Antibody Fv variants against an archaeal 4Fe-4S ferredoxin-type protein

The starting design is an antibody Fv modelled against a 4Fe-4S ferredoxin-type domain-containing protein from a Candidatus Bathyarchaeota archaeon. All structures here are predicted, and each substitution's effect is inferred from a computed assessment of the interface, with nothing measured. Numbering runs sequentially along each chain and follows no antibody scheme.

Target sequence: MTSEKSYILTEKCKRCEVCPPIQACPSKAFYRFDPDYPPVVDLEMCLGCGTCVETCPHKAVILKKPA

Starting design: VH: EVKLLESGPGLVQPSQTLSLTCTVSGFSSTFSRDSWVRQPPGKGLEWIAAIWPNDYTAYNSALKSRLSINRDTSKSQVFLKMNSLQTEDTAIYFCTRYEPLYRKEYWGPGTMVTVSS VL: DIQMTQSPPSLSASLGDKVTITCQASQDIDDNLAWYQQKPGKAPRQLIRYTSELELGTPSRFSGSGSGRDFSFSISNVASEDIASYYCLQFYDSWTFGAGTKLEIK

Predicted starting complex, target first:
Amino acid sequence: MTSEKSYILTEKCKRCEVCPPIQACPSKAFYRFDPDYPPVVDLEMCLGCGTCVETCPHKAVILKKPA
Amino acid sequence: EVKLLESGPGLVQPSQTLSLTCTVSGFSSTFSRDSWVRQPPGKGLEWIAAIWPNDYTAYNSALKSRLSINRDTSKSQVFLKMNSLQTEDTAIYFCTRYEPLYRKEYWGPGTMVTVSS
Amino acid sequence: DIQMTQSPPSLSASLGDKVTITCQASQDIDDNLAWYQQKPGKAPRQLIRYTSELELGTPSRFSGSGSGRDFSFSISNVASEDIASYYCLQFYDSWTFGAGTKLEIK
């Protein structure tokens, strides 16, 4: 899709009970092991579509190019 | 070329349910975000509903109880349903699509809905 | 909900002028602000996203700036094709348009 990938700004993540990026991600790249921690992003699965950026109510997700 | 076209009833009576369809032609992806925006005559723009991949939806909080947004990606169609219409719901209704592959937002020409006895 | 206060509601300019429109958000929205142009009888068009990023096809005489709560949109060298209404949109939460600014050319 694109070269950009999702990156979580942990300082902005509120660890919401229901995480919209997890629900909306079309490739299921967001997952969560522990509700007390932010989700993690599987960069190989991430399509770079930006759905997670728009759906996070705290703007804790950005798109950026890997180094 | 991506094009959007709204279709709807034109004139409806108060208390009726509005059903709008947005038909998308040209490129269609499963990663797009679709939205409905309305504009009362002579007034500004109001975002009313959006749908993301996996049918994740959001609604304007003031209207949420009366709204439903859906889409059928196999037919390239986006739908809006609004219950309990009132005269203040009179507006031009636009559908929009953000296509992440092109990083571009597309708009239909809008369709006028008049709510009147 | 985040309220957007857009000023002025209308503006009259001569060809070649520089004009500036402002939007103030009721809370900090970082850079999550877009600017739209709506020509008479037409659908809106996004000109700028993320405060200052010009969308493809937006002439360079359009610009945006600001952060936090206070944002500006400018048109340098105003042309007759710029006759339109302009709206800011915050997309931080619950997506809210400003009330709009109607630009006329005298």

Four antibody residues surround target E54: heavy-chain R33 and light-chain R49 form salt bridges to it, heavy-chain W52 hydrogen-bonds to it, and light-chain W95 rests against it. Heavy-chain W52, P53, N54 and Y56, all in CDR-H2, together cover target P20, Q23 to P26, T51 and T55. Heavy-chain F31 lies against target M1, P26 and L47. In CDR-H3, heavy-chain P100 touches target C49, L101 touches target M1, and R103 pairs with target E4. Light-chain N32, F91 and Y92 gather around target K59, while light-chain D30 pairs with target K12. This design is the first lead, and each variant is built on the current lead and compared with it.

1. Heavy-chain W52S and N54W, made together, rank far lower. In the lead, W52 lies across target T51, E54 and T55, and N54 hydrogen-bonds to the backbone of target A24 and C25. Serine removes a broad ring, while tryptophan puts bulk in place of a small amide. The variant cannot be placed reliably on the target, and either substitution could be responsible.

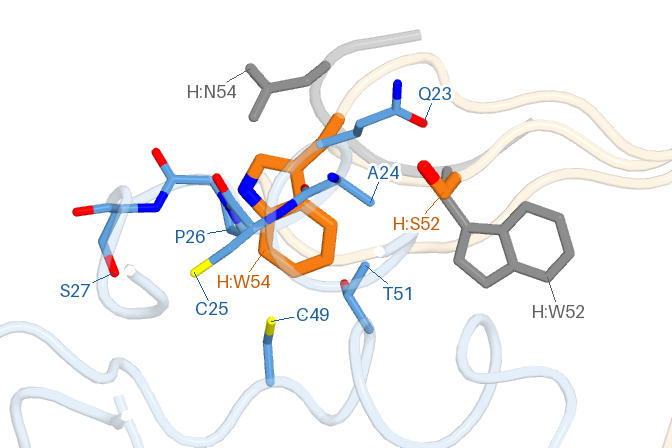
Heavy-chain W52S and N54W are overlaid on the earlier pose near target A24, C25 and T51, with old side chains gray, new ones orange and target residues blue. These views use one predicted model apiece and draw its polar contacts as dashes; the text goes by what most predictions agree on, which may be fewer bonds.

2. Heavy-chain P53M leaves the ranking about where it was. Proline touches target P26 and T51, whereas methionine keeps only P26, and the antibody shifts. Among other changes, heavy-chain W52 trades its packing against target T51 and E54 for A24, and heavy-chain Y98 reaches target E54. Gains and losses may cancel, and proline stays.

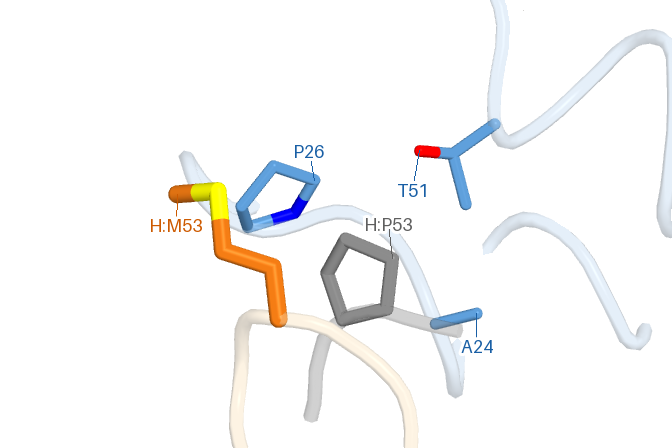
Heavy-chain P53M is shown with target A24, P26 and T51.

3. Heavy-chain P100L is predicted to improve binding and becomes part of the current lead. Leucine sits against target C49 as proline did, and neighbouring heavy-chain L101 exchanges target M1 for C49. Two leucines may cover this cysteine more fully. That apparently outweighs the loss of the contact between heavy-chain P53 and target T51, and of the hydrogen bond from heavy-chain N54 to target A24.

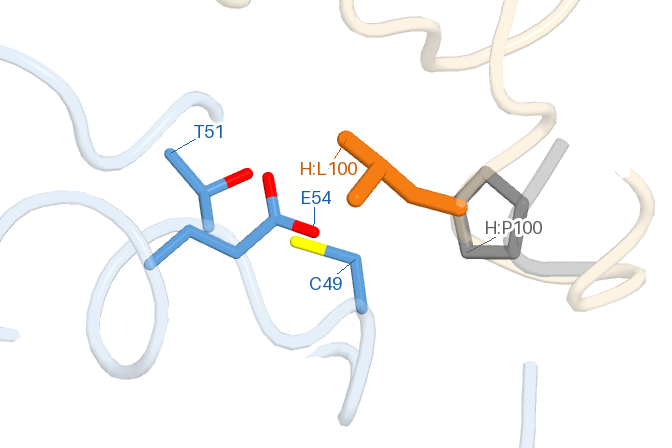
Heavy-chain P100L appears beside target C49, T51 and E54.

4. Heavy-chain W52T is predicted to impair binding severely. Tryptophan both spans target T51, E54 and T55 and hydrogen-bonds to E54; with threonine, no dependable binding mode emerges. Threonine can donate a hydrogen bond but is probably too short to do either job here. Replacing W52 is thus costly even with heavy-chain N54 intact.

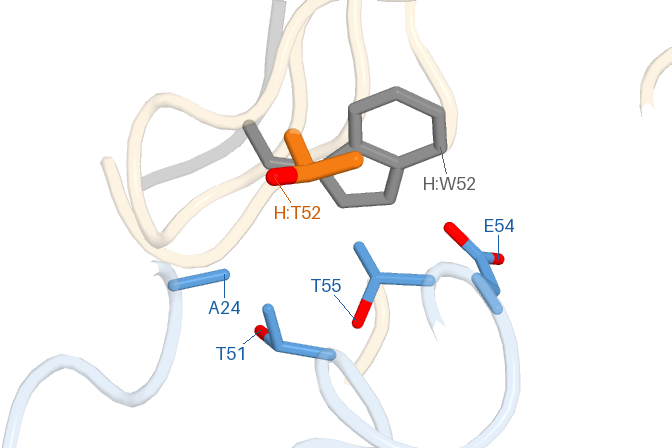
Heavy-chain W52T is laid onto the earlier pose among target A24, T51, E54 and T55.

5. With heavy-chain Y56Q, the design ranks much lower. The tyrosine contacts target P20, Q23, A24 and T55, and without it the antibody's position becomes uncertain. Glutamine retains a polar tip but lacks the rigid aromatic face, which likely suits the target's proline and alanine.

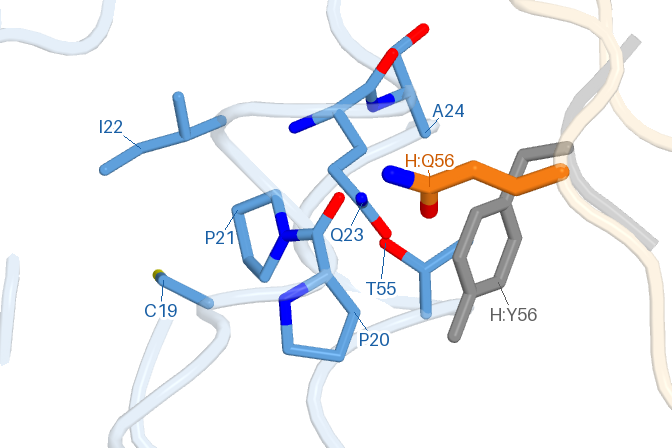
Heavy-chain Y56Q is superimposed on the earlier pose beside target P20, Q23, A24 and T55.

6. Heavy-chain R103E ranks lower than the current lead. The arginine's salt bridge with target E4 gives way to two carboxylates close together. Repulsion is a plausible cost, although a charge reversal cannot separate it from the simple loss of attraction.

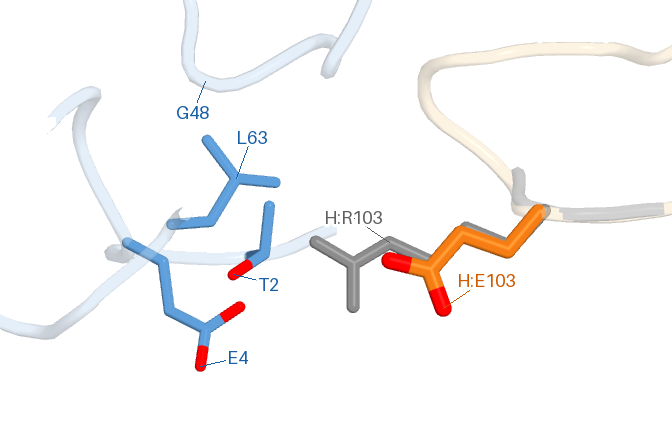
Heavy-chain R103E is drawn with target T2, E4, G48 and L63.

7. Heavy-chain R103S is predicted to impair binding. Serine is short and neutral, and it makes no lasting contact where arginine reached target E4. Since the design suffers even without a like charge, the missing arginine interaction probably contributes to both results at this position. R103 is retained.

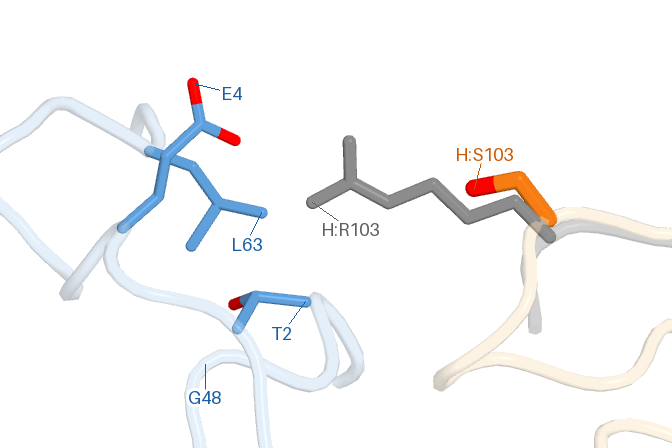
Heavy-chain R103S is drawn with target T2, E4, G48 and L63.

8. Heavy-chain R33K, in CDR-H1, ranks far below the current lead. Arginine forms a salt bridge with target E54, and the lysine variant has no trustworthy placement despite keeping the charge. The site may depend on arginine's longer reach and flat guanidinium group, which can offer a carboxylate two hydrogen bonds at once.

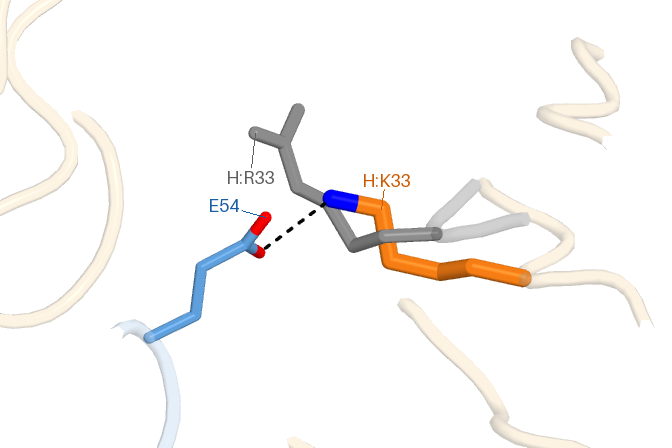
Heavy-chain R33K is shown with target E54.

9. Combining heavy-chain N54L and Y98V is predicted to impair binding greatly. In the current lead, N54 rests against target A24 and hydrogen-bonds to the backbone of target C25, while Y98 only grazes target E54. Leucine's side chain cannot form that bond, and valine might alter the shape of CDR-H3. The modelled complex is too uncertain to give new contacts, and the two effects cannot be separated.

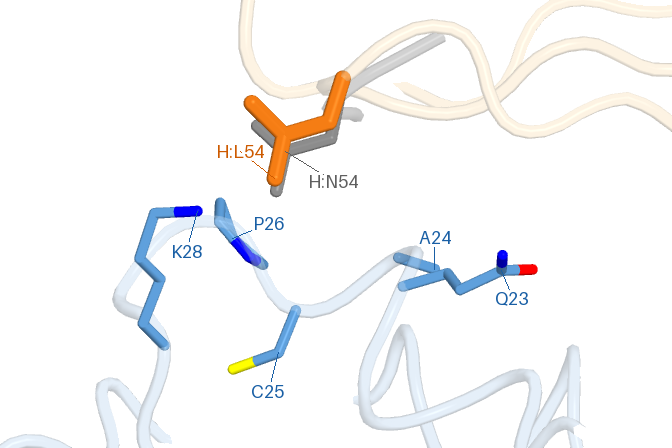
Heavy-chain N54L is overlaid on the earlier pose near target Q23, A24, C25 and P26.

10. Heavy-chain P53G ranks about level with the current lead and is not kept. Glycine gives up proline's contact with target P26, but heavy-chain N54 picks up that residue, and heavy-chain F31 and L100 gain target C49 and E54 respectively. With both methionine and glycine tolerated, the surrounding residues seem able to compensate for changes here.

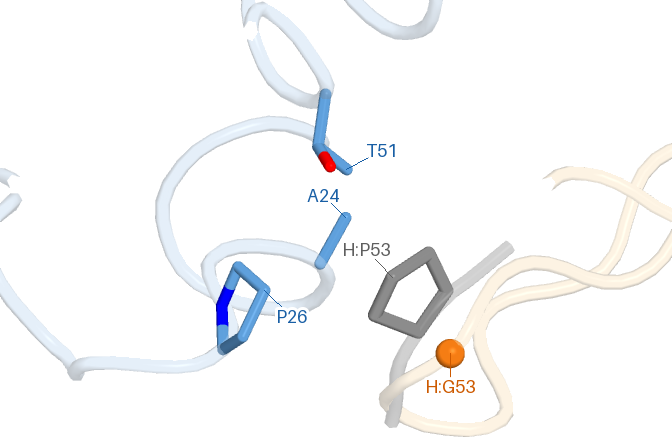
Heavy-chain P53G appears with target A24, P26 and T51.

11. Heavy-chain N54R with light-chain Y92F ranks far lower. The lead has N54 against target A24 and the C25 backbone, and Y92 against target K59; the variant settles into no convincing arrangement. Putting a long, charged arginine in a small amide's place is chemically more drastic than removing a hydroxyl, but this pair alone cannot assign the loss.

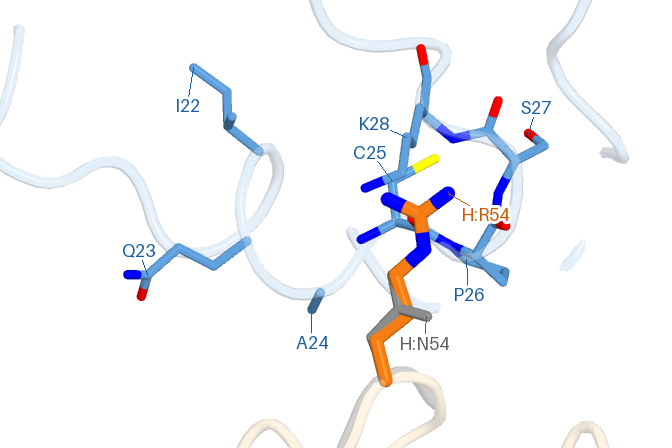
Heavy-chain N54R is laid onto the earlier pose beside target Q23, A24, C25 and P26.

12. Heavy-chain L101G and light-chain Y50F together are predicted to impair binding heavily. L101 covers target C49 in the lead, whereas Y50, in CDR-L2, merely brushes target V53. Glycine removes a nonpolar side chain and may loosen CDR-H3. With no reliable structure for the variant, however, a role for the tyrosine hydroxyl remains possible.

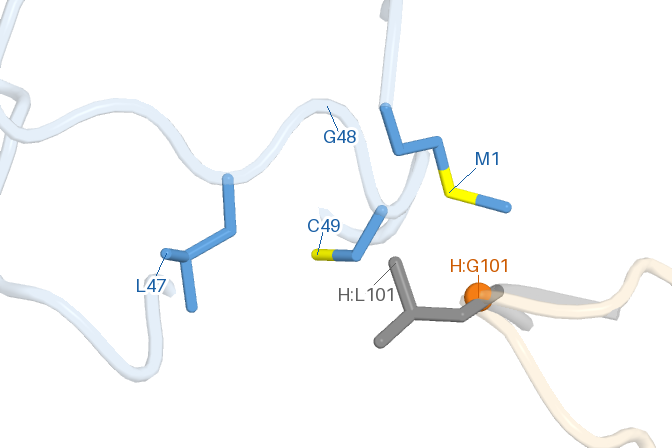
Heavy-chain L101G is shown near target M1, L47, G48 and C49.

13. Light-chain Y92T makes little difference to predicted binding. Tyrosine's packing against target K59 is replaced by glancing contacts with target C56, P57 and K59. Elsewhere, heavy-chain L100 gains target E54, and heavy-chain N54 loses its hydrogen bond to target C25. A ring seems dispensable at this CDR-L3 position, but the current lead stands.

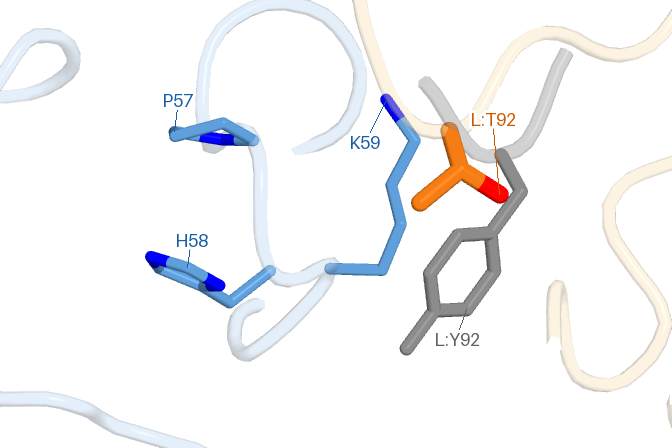
Light-chain Y92T is drawn beside target P57, H58 and K59.

14. Light-chain N32Y and Y92F together rank higher, and both are carried forward. The two positions still contact target K59, and F92 adds a backbone hydrogen bond to it along with packing against target H58. Light-chain F91 loses its own backbone bond to target K59, while light-chain W95 regains contact with target E54. Two aromatic rings may suit lysine's long hydrocarbon stem and positive tip, though neither substitution can be credited alone. The tolerance of Y92F here also points to heavy-chain N54R as the likelier problem in variant 11.

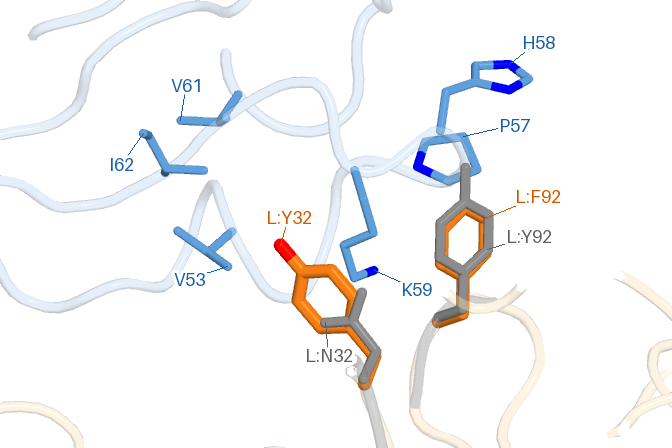
Light-chain N32Y and Y92F are shown with target V53, P57, H58 and K59.

15. Heavy-chain F31I is predicted to improve binding and joins the current lead. Phenylalanine contacts target P26 and L47; isoleucine keeps P26 and exchanges L47 for C49. Heavy-chain P53 recovers target T51, while light-chain F92 loses target H58. The smaller, branched side chain may fit better around the cysteine already covered by the CDR-H3 leucines.

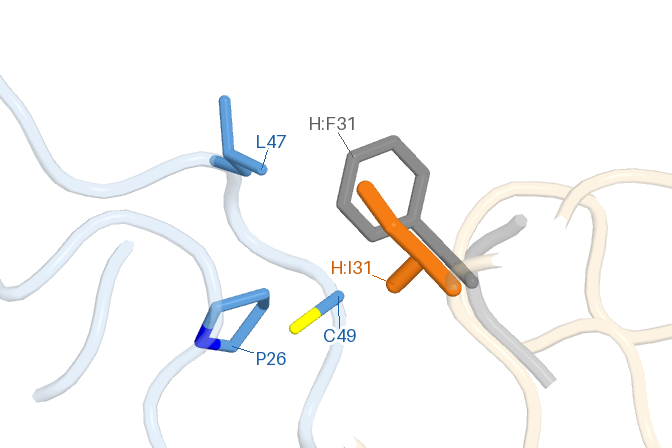
Heavy-chain F31I appears among target P26, L47 and C49.

16. Light-chain Y32L ranks lower, so tyrosine remains. Both side chains lie against target K59, and the contacts alone do not explain the difference. An aromatic face may interact with the lysine in a way that leucine cannot, or the tyrosine hydroxyl may contribute.

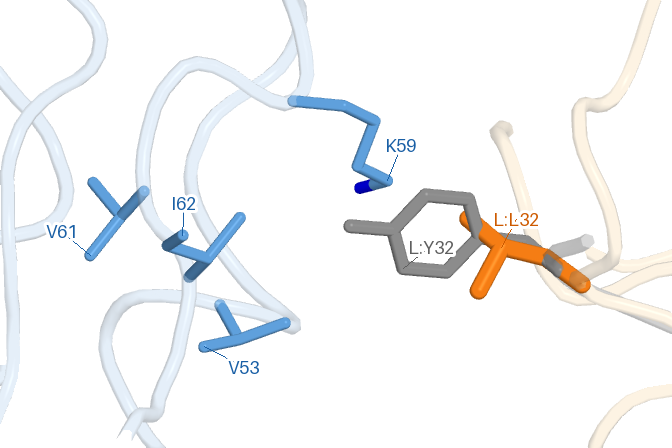
Light-chain Y32L is drawn with target V53, K59, V61 and I62.

17. With heavy-chain W52N, the design ranks far lower. Tryptophan still covers target T51, E54 and T55 in the current lead, and the asparagine variant cannot be positioned with confidence. Like serine and threonine, asparagine is a small hydrogen-bond donor, which suggests that the reach and surface of the indole ring are what these variants lack.

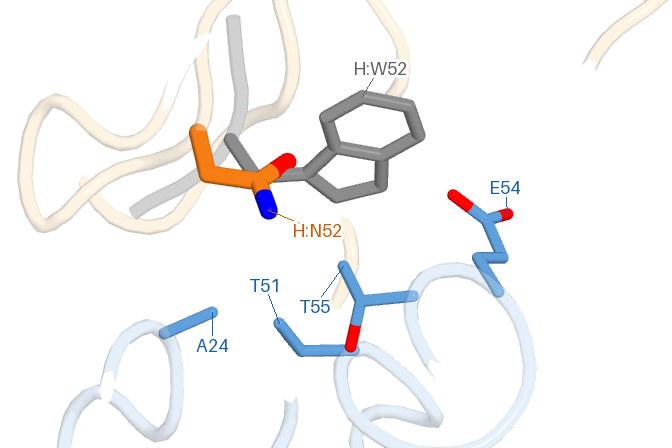
Heavy-chain W52N is superimposed on the earlier pose near target A24, T51, E54 and T55.

18. Light-chain D30Q leaves predicted binding essentially unchanged and is not adopted. The salt bridge to target K12 becomes a hydrogen bond, and heavy-chain N54 loses a bond that the current lead makes to the backbone of target Q23. A neutral polar partner appears sufficient for this lysine.

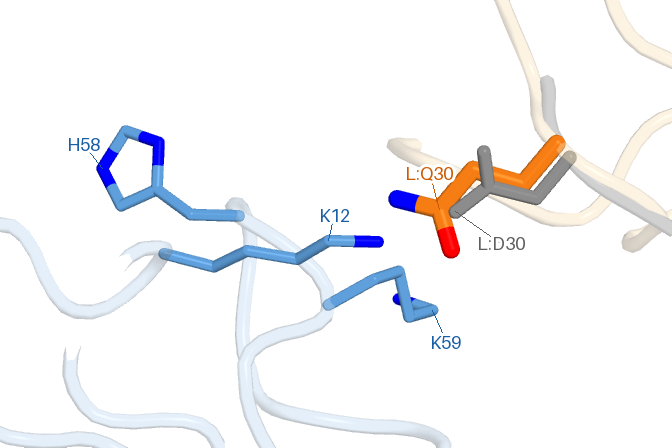
Light-chain D30Q is shown with target K12, H58 and K59.

The best design overall is variant 15, which carries heavy-chain F31I and P100L with light-chain N32Y and Y92F. It ranks far higher than the starting design, and its interface is predicted with confidence.

Final design: VH: EVKLLESGPGLVQPSQTLSLTCTVSGFSSTISRDSWVRQPPGKGLEWIAAIWPNDYTAYNSALKSRLSINRDTSKSQVFLKMNSLQTEDTAIYFCTRYELLYRKEYWGPGTMVTVSS VL: DIQMTQSPPSLSASLGDKVTITCQASQDIDDYLAWYQQKPGKAPRQLIRYTSELELGTPSRFSGSGSGRDFSFSISNVASEDIASYYCLQFFDSWTFGAGTKLEIK

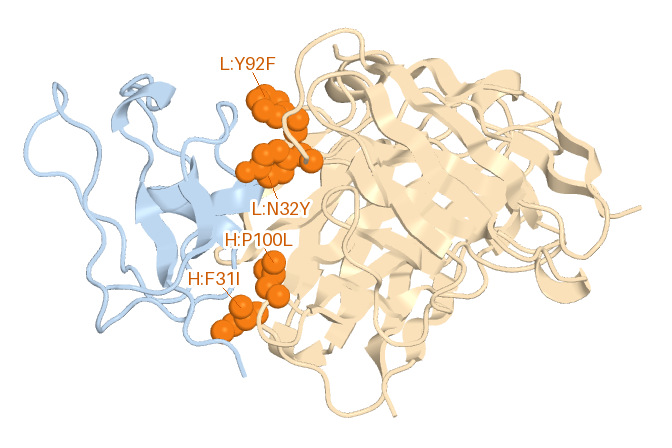
The whole final complex is shown with the target pale blue, the antibody pale orange and the side chains that differ from the start as orange spheres.

The predictions favor a binder that surrounds target E54, with arginine at heavy-chain 33 and tryptophan at heavy-chain 52, and that covers target P20, Q23, A24 and T55 with tyrosine at heavy-chain 56. Arginine is preferred at heavy-chain 103, where it pairs with target E4 and, in the final design, hydrogen-bonds to the backbone of target G48. Asparagine is the safest choice at heavy-chain 54, facing the target backbone, although it is only ever replaced alongside another residue.

Around target C49, the models favor branched nonpolar side chains: isoleucine at heavy-chain 31 and leucine at heavy-chain 100, next to the retained heavy-chain L101. Target K59 is best served by tyrosine at light-chain 32 combined with phenylalanine at light-chain 92. Heavy-chain 53 and light-chain 30 and 92 show room for variation. On these predictions, the changes to avoid are small polar residues at heavy-chain 52, glutamine at heavy-chain 56, lysine at heavy-chain 33, an acidic or short neutral residue at heavy-chain 103, and leucine in place of tyrosine at light-chain 32.